Interviewer: How does a helical binder grip a sheet where small and greasy side chains lie beside charged ones? Our target is a DUF4440 domain-containing protein from Rhizorhabdus.

Target sequence: MDEQSLIAAEHRRRRLSVEGDAAGLEAMMADGFYYAHLNGLTDDRESYLARIRAGEVHYTTMTAHDLDAHLIGSAGWIRGVSRVGYRRPDTGEEGLAETLFLSVWAHEDGGWRIAAYASTQLPAQG

Starting minibinder, 78 residues: SKPKDEIFEEIKKIMSKFSPEELKKFYPMFKDVMENNKPNPELFQEALSNMTSYRQKQDFQELFMLLILFLIVEKKEH

Here is the predicted structure of the unmutated complex.
Amino acid sequence: MDEQSLIAAEHRRRRLSVEGDAAGLEAMMADGFYYAHLNGLTDDRESYLARIRAGEVHYTTMTAHDLDAHLIGSAGWIRGVSRVGYRRPDTGEEGLAETLFLSVWAHEDGGWRIAAYASTQLPAQG
Amino acid sequence: SKPKDEIFEEIKKIMSKFSPEELKKFYPMFKDVMENNKPNPELFQEALSNMTSYRQKQDFQELFMLLILFLIVEKKEH
């Protein structure tokens, strides 16, 4: 495992989110997955997947750039800038946001699984 | 071990950005995570709600994520 495979896993997670592939996402999420939103709201693995499966939001884009990846033991973490676009099919509401993010990954059985994700406000834009 | 030492050094760096009074507010969350070997979203939210600036929230989220990383590495090393 190396930094390129870790970075590829982050991009794959984002691609699966845009595709709405809940089964693919489930396969790369750790059992104790934890997601912290900027506003203090949180998700666990079950609540995150349930939102995707219910179709409550459609991600139009979820790209990442300026990535800085670090390997440590059988784990890794990534910092970067995330750009997320979405639409809510029920209301037609649309949004586009850029945030700093930090993701934590565990390498298990030949693959990366995301264990935690947090987003925060970009510096000097807040 | 060497991986855990690296994570612990990063944790200490982030903790040094907080006053003793601020760290006291985080203590229940730290204690719970270390005793149960897993994060507790409710205690994380309680600790986050006691912060007054986005800089503090960013530093605390990083600290929390490093604690999760520490638990992953500790589990794998045994």

Designer: It has to match both shape and chemistry. All structures and binding effects here are computed, not measured, and may be mistaken.

Interviewer: If the binder carried E6D+F44M+E62S+L66K, would you expect it to be stronger or weaker? E6, F44 and L66 rest on target I72, A36 and W77 respectively, and E62 pairs with target R79.

Designer: Far weaker, by prediction, with no reliable placement. Removing a salt bridge and putting charge against tryptophan could both hurt.

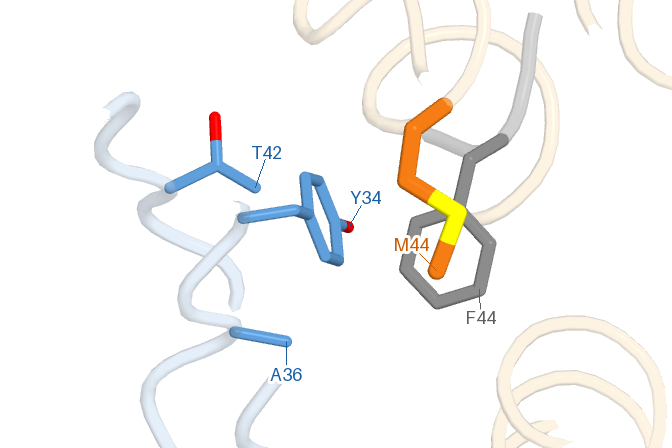
F44M near target Y34, A36 and T42, with the old side chain gray, the new orange and target residues blue. In every panel, a dashed line is a polar contact in that particular model; the description keeps to bonds found in a majority of the models.

Interviewer: Would M65A make predicted binding worse or better? This helix 4 methionine spreads over target L102 to V104 and A116 to A118.

Designer: Better, the prediction says, so it is kept. Alanine only grazes that patch, while binder E10 gains contact with target W77. A smaller side chain may let the helix settle more comfortably.

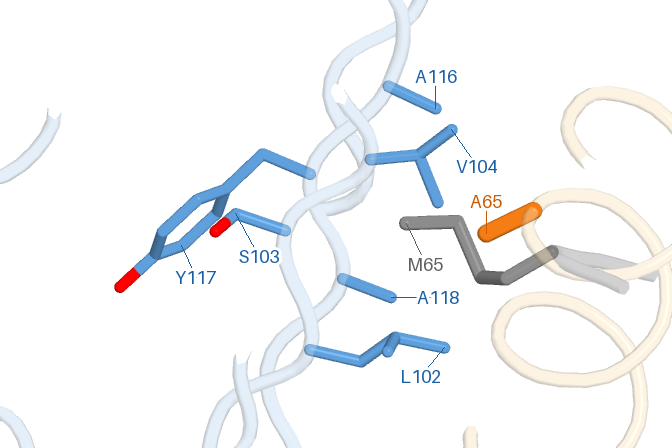
M65A against target L102, V104, A116 and A118.

Interviewer: Assume P3I+Y54N+I68D is added. P3 touches target I72, Y54 skims target N39, and I68 sits on target Y34 and A116. Is binding predicted to drop?

Designer: Yes, steeply, and no dependable complex emerges. Burying aspartate on a nonpolar patch is a plausible cause, though it isn't isolated.

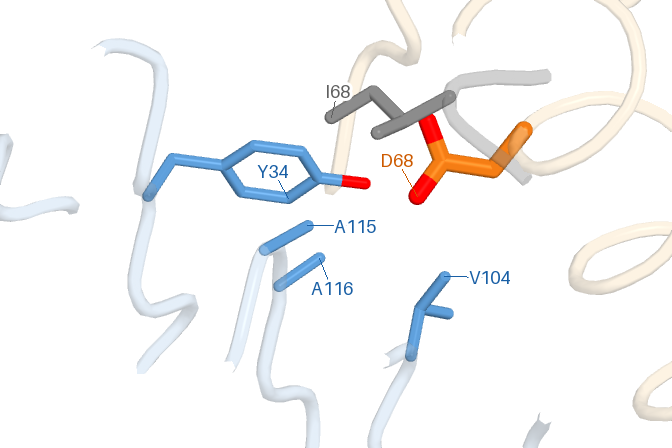
I68D near target Y34, V104, A115 and A116.

Interviewer: Does P3V+Q45H+L69F+V73A improve computed binding? P3 and V73 contact target I72, Q45 brushes target T42, and L69 meets target W77 and V104.

Designer: No, predicted binding is much worse and the placement uncertain. Phenylalanine may crowd the sheet while alanine gives up packing.

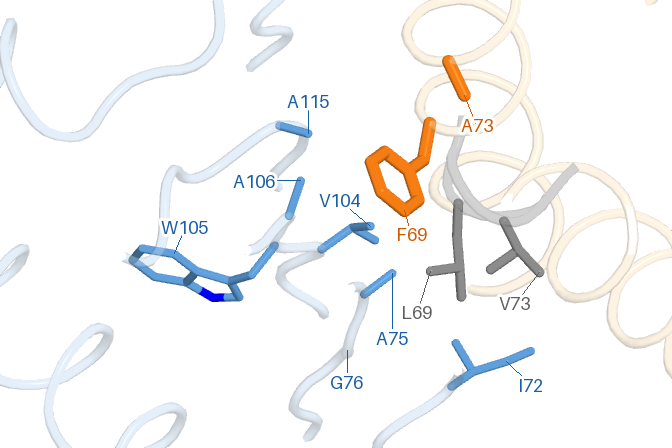
L69F+V73A near target I72, A75 and V104.

Interviewer: Does E10Y+Q61R+E62D+K76Y cost anything? Both glutamates pair with target R79, Q61 touches target A36, and K76 hydrogen-bonds to target S74 and H107.

Designer: Yes, a large loss is predicted, without a trustworthy pose. Removing one acid, shortening another and adding arginine probably suits the target's positive R79 poorly.

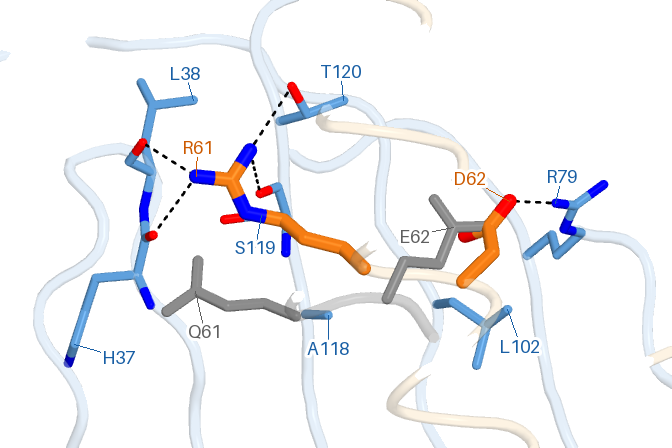
Q61R+E62D near target R79, L102 and T120.

Interviewer: Is the P3M+E6A+I7V+Q58K variant predicted to bind more weakly than the best design so far, or more strongly? In helix 1, P3 and I7 touch target I72, and E6 contacts target H70 and W77. Q58 meets target L38, T120 and Q121.

Designer: More strongly, by prediction, so all four join M65A. M3 covers target G73 to A75, A6 touches target I72, V7 grazes target W77, and K58 lies on target L100 and T120. Better packing may be responsible, but no single replacement can claim it.

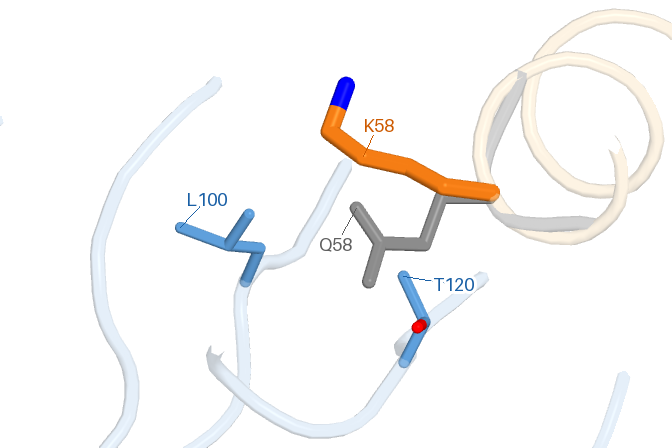
Q58K beside target L100 and T120, with the old binder laid onto the new pose.

Interviewer: Suppose E10R+K58Y+A65V+K76L is introduced. On the target, E10 contacts W77 and R79, K58 contacts L100 and T120, A65 skims the patch around V104, and K76 bonds to H107's backbone. Does predicted binding fall?

Designer: Yes, sharply, leaving no credible placement. Arginine could repel target R79, and valine could reclaim room that alanine frees.

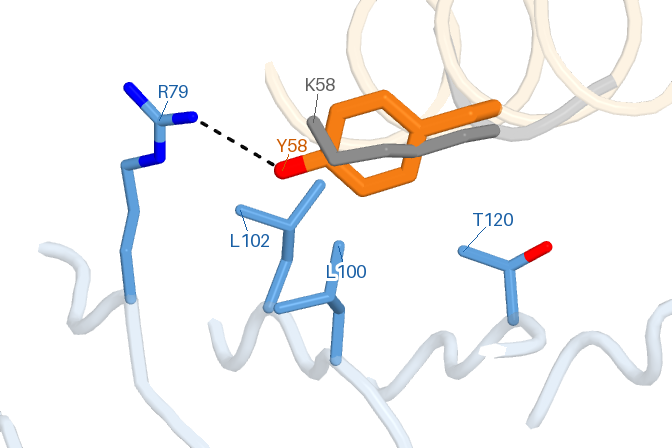
K58Y near target R79, L100, L102 and T120.

Interviewer: Does F44L alone help? This helix 3 ring lies across target A36, G40 and T42.

Designer: No, computed binding is far worse. Leucine scarcely reaches target A36, and binder I68 loses target Y34. A broad ring apparently covers these small residues better.

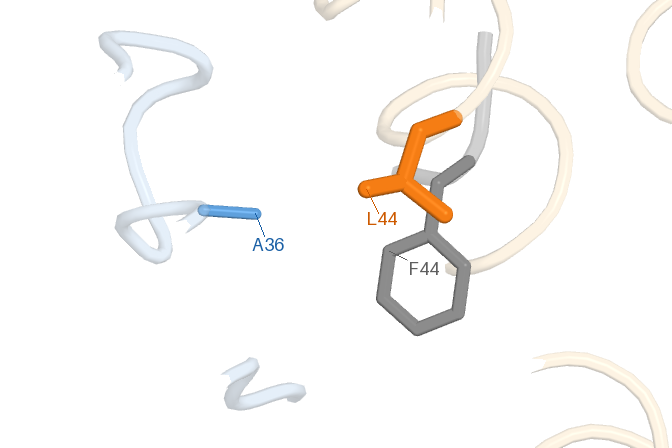
F44L beside target A36, with the old binder laid onto the new pose.

Interviewer: Is there a cost to I72V? The binder's own I72, in helix 4, rests on target A115.

Designer: No, predicted binding roughly holds, but the replacement isn't kept. Valine lightly touches target A106, E108 and A115, and binder L69 regains target W77, perhaps compensating.

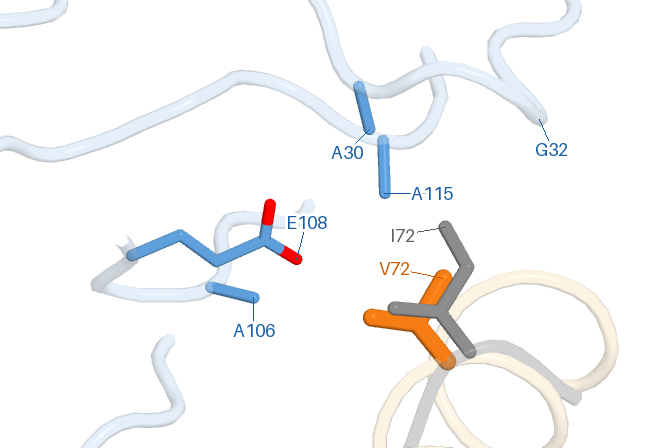
Binder I72V near target A106, E108 and A115.

Interviewer: Is the V7N+Y54F+L69V+I72A variant predicted to be weaker or stronger? V7 skims target W77, Y54 touches target T120 and bonds to Q121's backbone, and binder L69 and I72 meet target V104 and A115.

Designer: Weaker is the expectation, in a different pose. N7 bonds to target S74, F54 grazes target R79, V69 meets target A75 and A106, and A72 makes a backbone bond to target G32. Trimming two helix 4 side chains may loosen the original seating.

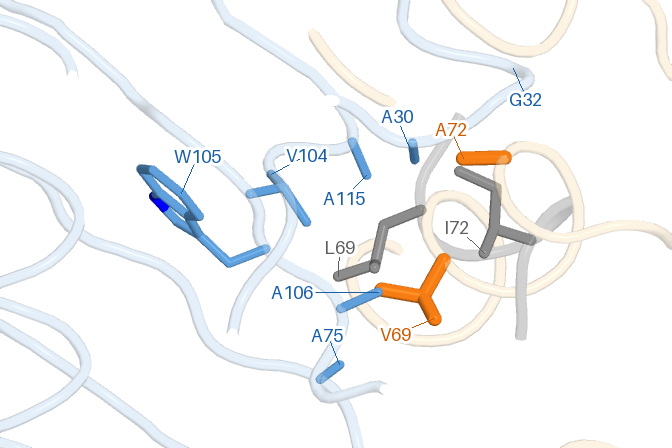
L69V+I72A near target G32, A75, A106 and A115.

Interviewer: With L69M+K76R, would you expect a stronger or weaker binder? L69 contacts target V104, and K76 bonds to the backbone of target H107.

Designer: Much weaker, as modelled. Methionine touches target A75 and V104 to A106, but arginine lacks that hydrogen bond, and binder L66 loses target L102. Either replacement could be responsible; wider contact needn't mean better fit.

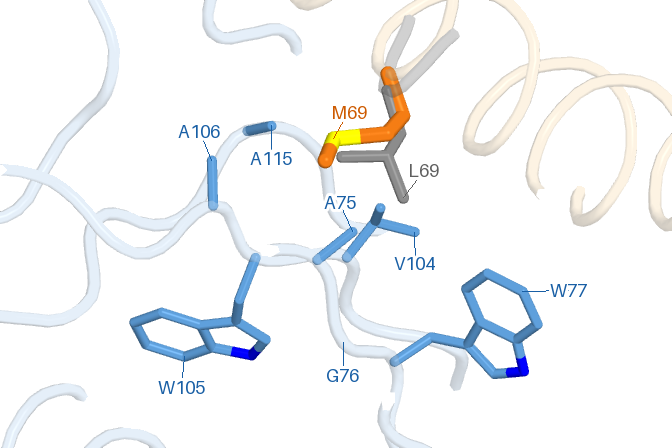
L69M near target A75, V104, W105 and A106.

Interviewer: Hypothetically, is P41L worse or better? This helix 3 proline just brushes target Y34 and T42.

Designer: Far worse, in the prediction. Leucine presses on target Y34, A36 and T42, but the pose shifts and binder E10 loses its salt bridge to target R79, although K76 gains one to target E108. The extra bulk or lost proline rigidity may unseat the binder.

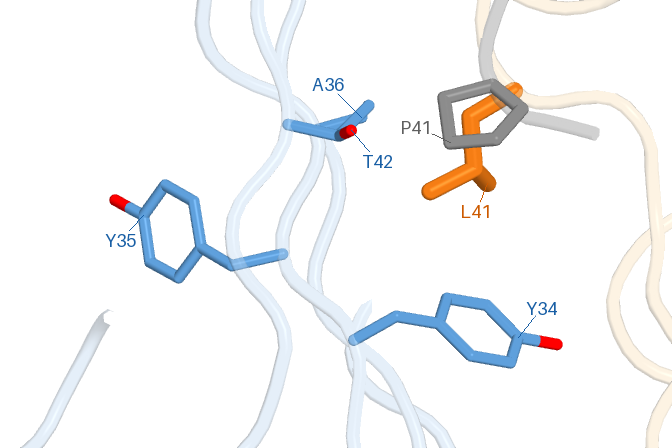
P41L near target Y34, A36 and T42, with the old binder laid onto the new pose.

Interviewer: Assume V33F+I68V+L69I. V33, in helix 2, has no lasting target contact. I68 touches target Y34, A115 and A116, and L69 touches target V104. Is binding predicted to drop?

Designer: No, it's predicted to rise, and all three are kept. In a shifted pose, V68 sits on target V104 and A116, while I69 nestles among target I72, A75, G76, W77 and V104. F33 still makes no stable contact, so the branched pair's fit is the likelier explanation, though unproven.

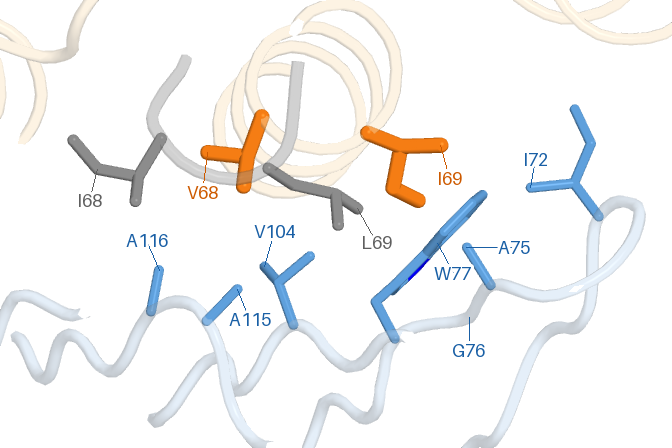
L69I+I68V against target I72, W77, V104 and A116.

Interviewer: Is the A6S+F44A+Q45R+S53A variant predicted to bind better? A6 grazes target I72, F44 now rests on target A118, and Q45 bonds to the target backbone at A36, H37 and S119. S53, in a loop, has no regular partner.

Designer: No, predicted binding is worse. A44 loses contact and R45 merely leans on target G40, while the other two positions change little. Losing the ring and the amide's hydrogen bonds probably matters most.

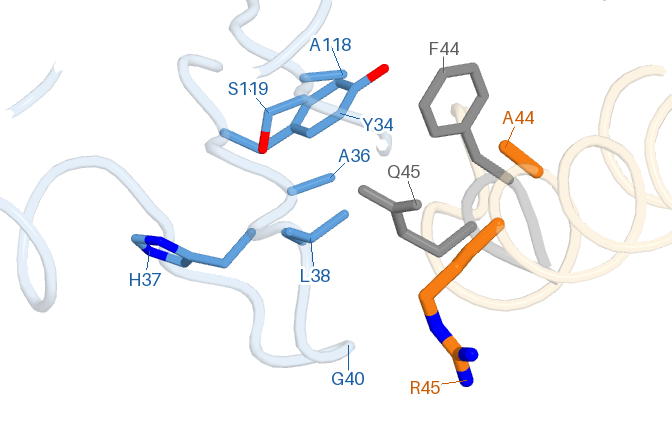
Q45R+F44A near target A36, H37, G40, A118 and S119.

Interviewer: Does V7Y+V68W cost us any modelled binding? V7 touches target I72, and V68 touches target V104 and A116.

Designer: Yes, a great deal, by prediction. Both keep their partners, and W68 adds target Y34 and A115. The contacts don't explain the loss, though tryptophan may be too bulky here.

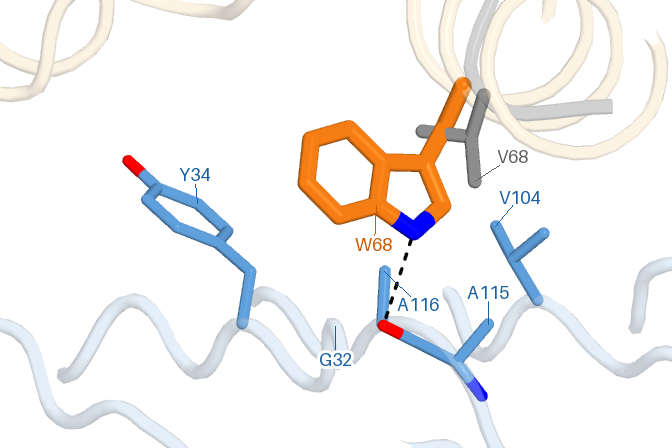
V68W near target Y34, V104, A115 and A116.

Interviewer: Is L48M+Q61L expected to be weaker than the best design so far, or stronger? L48, in helix 3, touches target T120. Q61, in helix 4, bonds to target R79 and touches target L100 and L102.

Designer: Stronger, the prediction suggests, and both are kept. M48 stays on target T120, L61 rests on target L102, and binder K57 gains a bond to target Q121's backbone. Leucine may suit its greasy neighbour better, although methionine could contribute too.

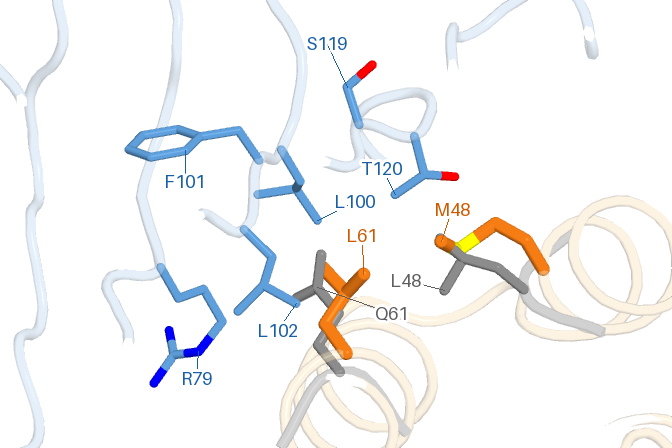
Q61L+L48M near target R79, L100, L102 and T120.

Interviewer: Which design comes out best overall?

Designer: The one carrying P3M+E6A+I7V+V33F+L48M+Q58K+Q61L+M65A+I68V+L69I. It is predicted to bind far better than the start, with a confidently modelled interface.

Its sequence: SKMKDAVFEEIKKIMSKFSPEELKKFYPMFKDFMENNKPNPELFQEAMSNMTSYRQKKDFLELFALLVIFLIVEKKEH

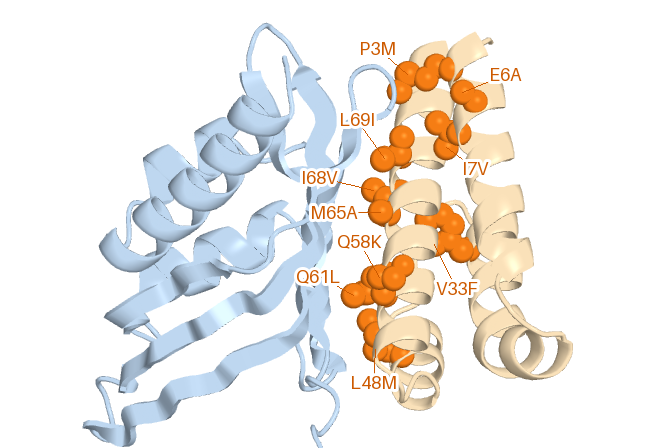
The final complex, with the target pale blue, the binder pale orange and side chains that differ from the start as orange spheres.

Interviewer: So what does this target want from a binder?

Designer: The predictions favor a compact nonpolar face on helix 4, against target W77, L102, V104 and A116. That means alanine at binder position 65 and, on evidence from grouped replacements, L61, V68 and I69. Position 72 tolerates isoleucine or valine.

In helix 3, they favor proline at 41 and phenylalanine at 44, each supported by a single replacement. Around this core, the best design has Q45 and K57 bonding to the target backbone, K76 pairing with target E108, and M3 and V7 covering target G73 and I72.

They disfavor leucine at 41 or 44 and methionine at 65. Less certainly, since these come in groups, they argue against charge at 66 or 68, large rings at 68 or 69, and replacing Q45 or K76.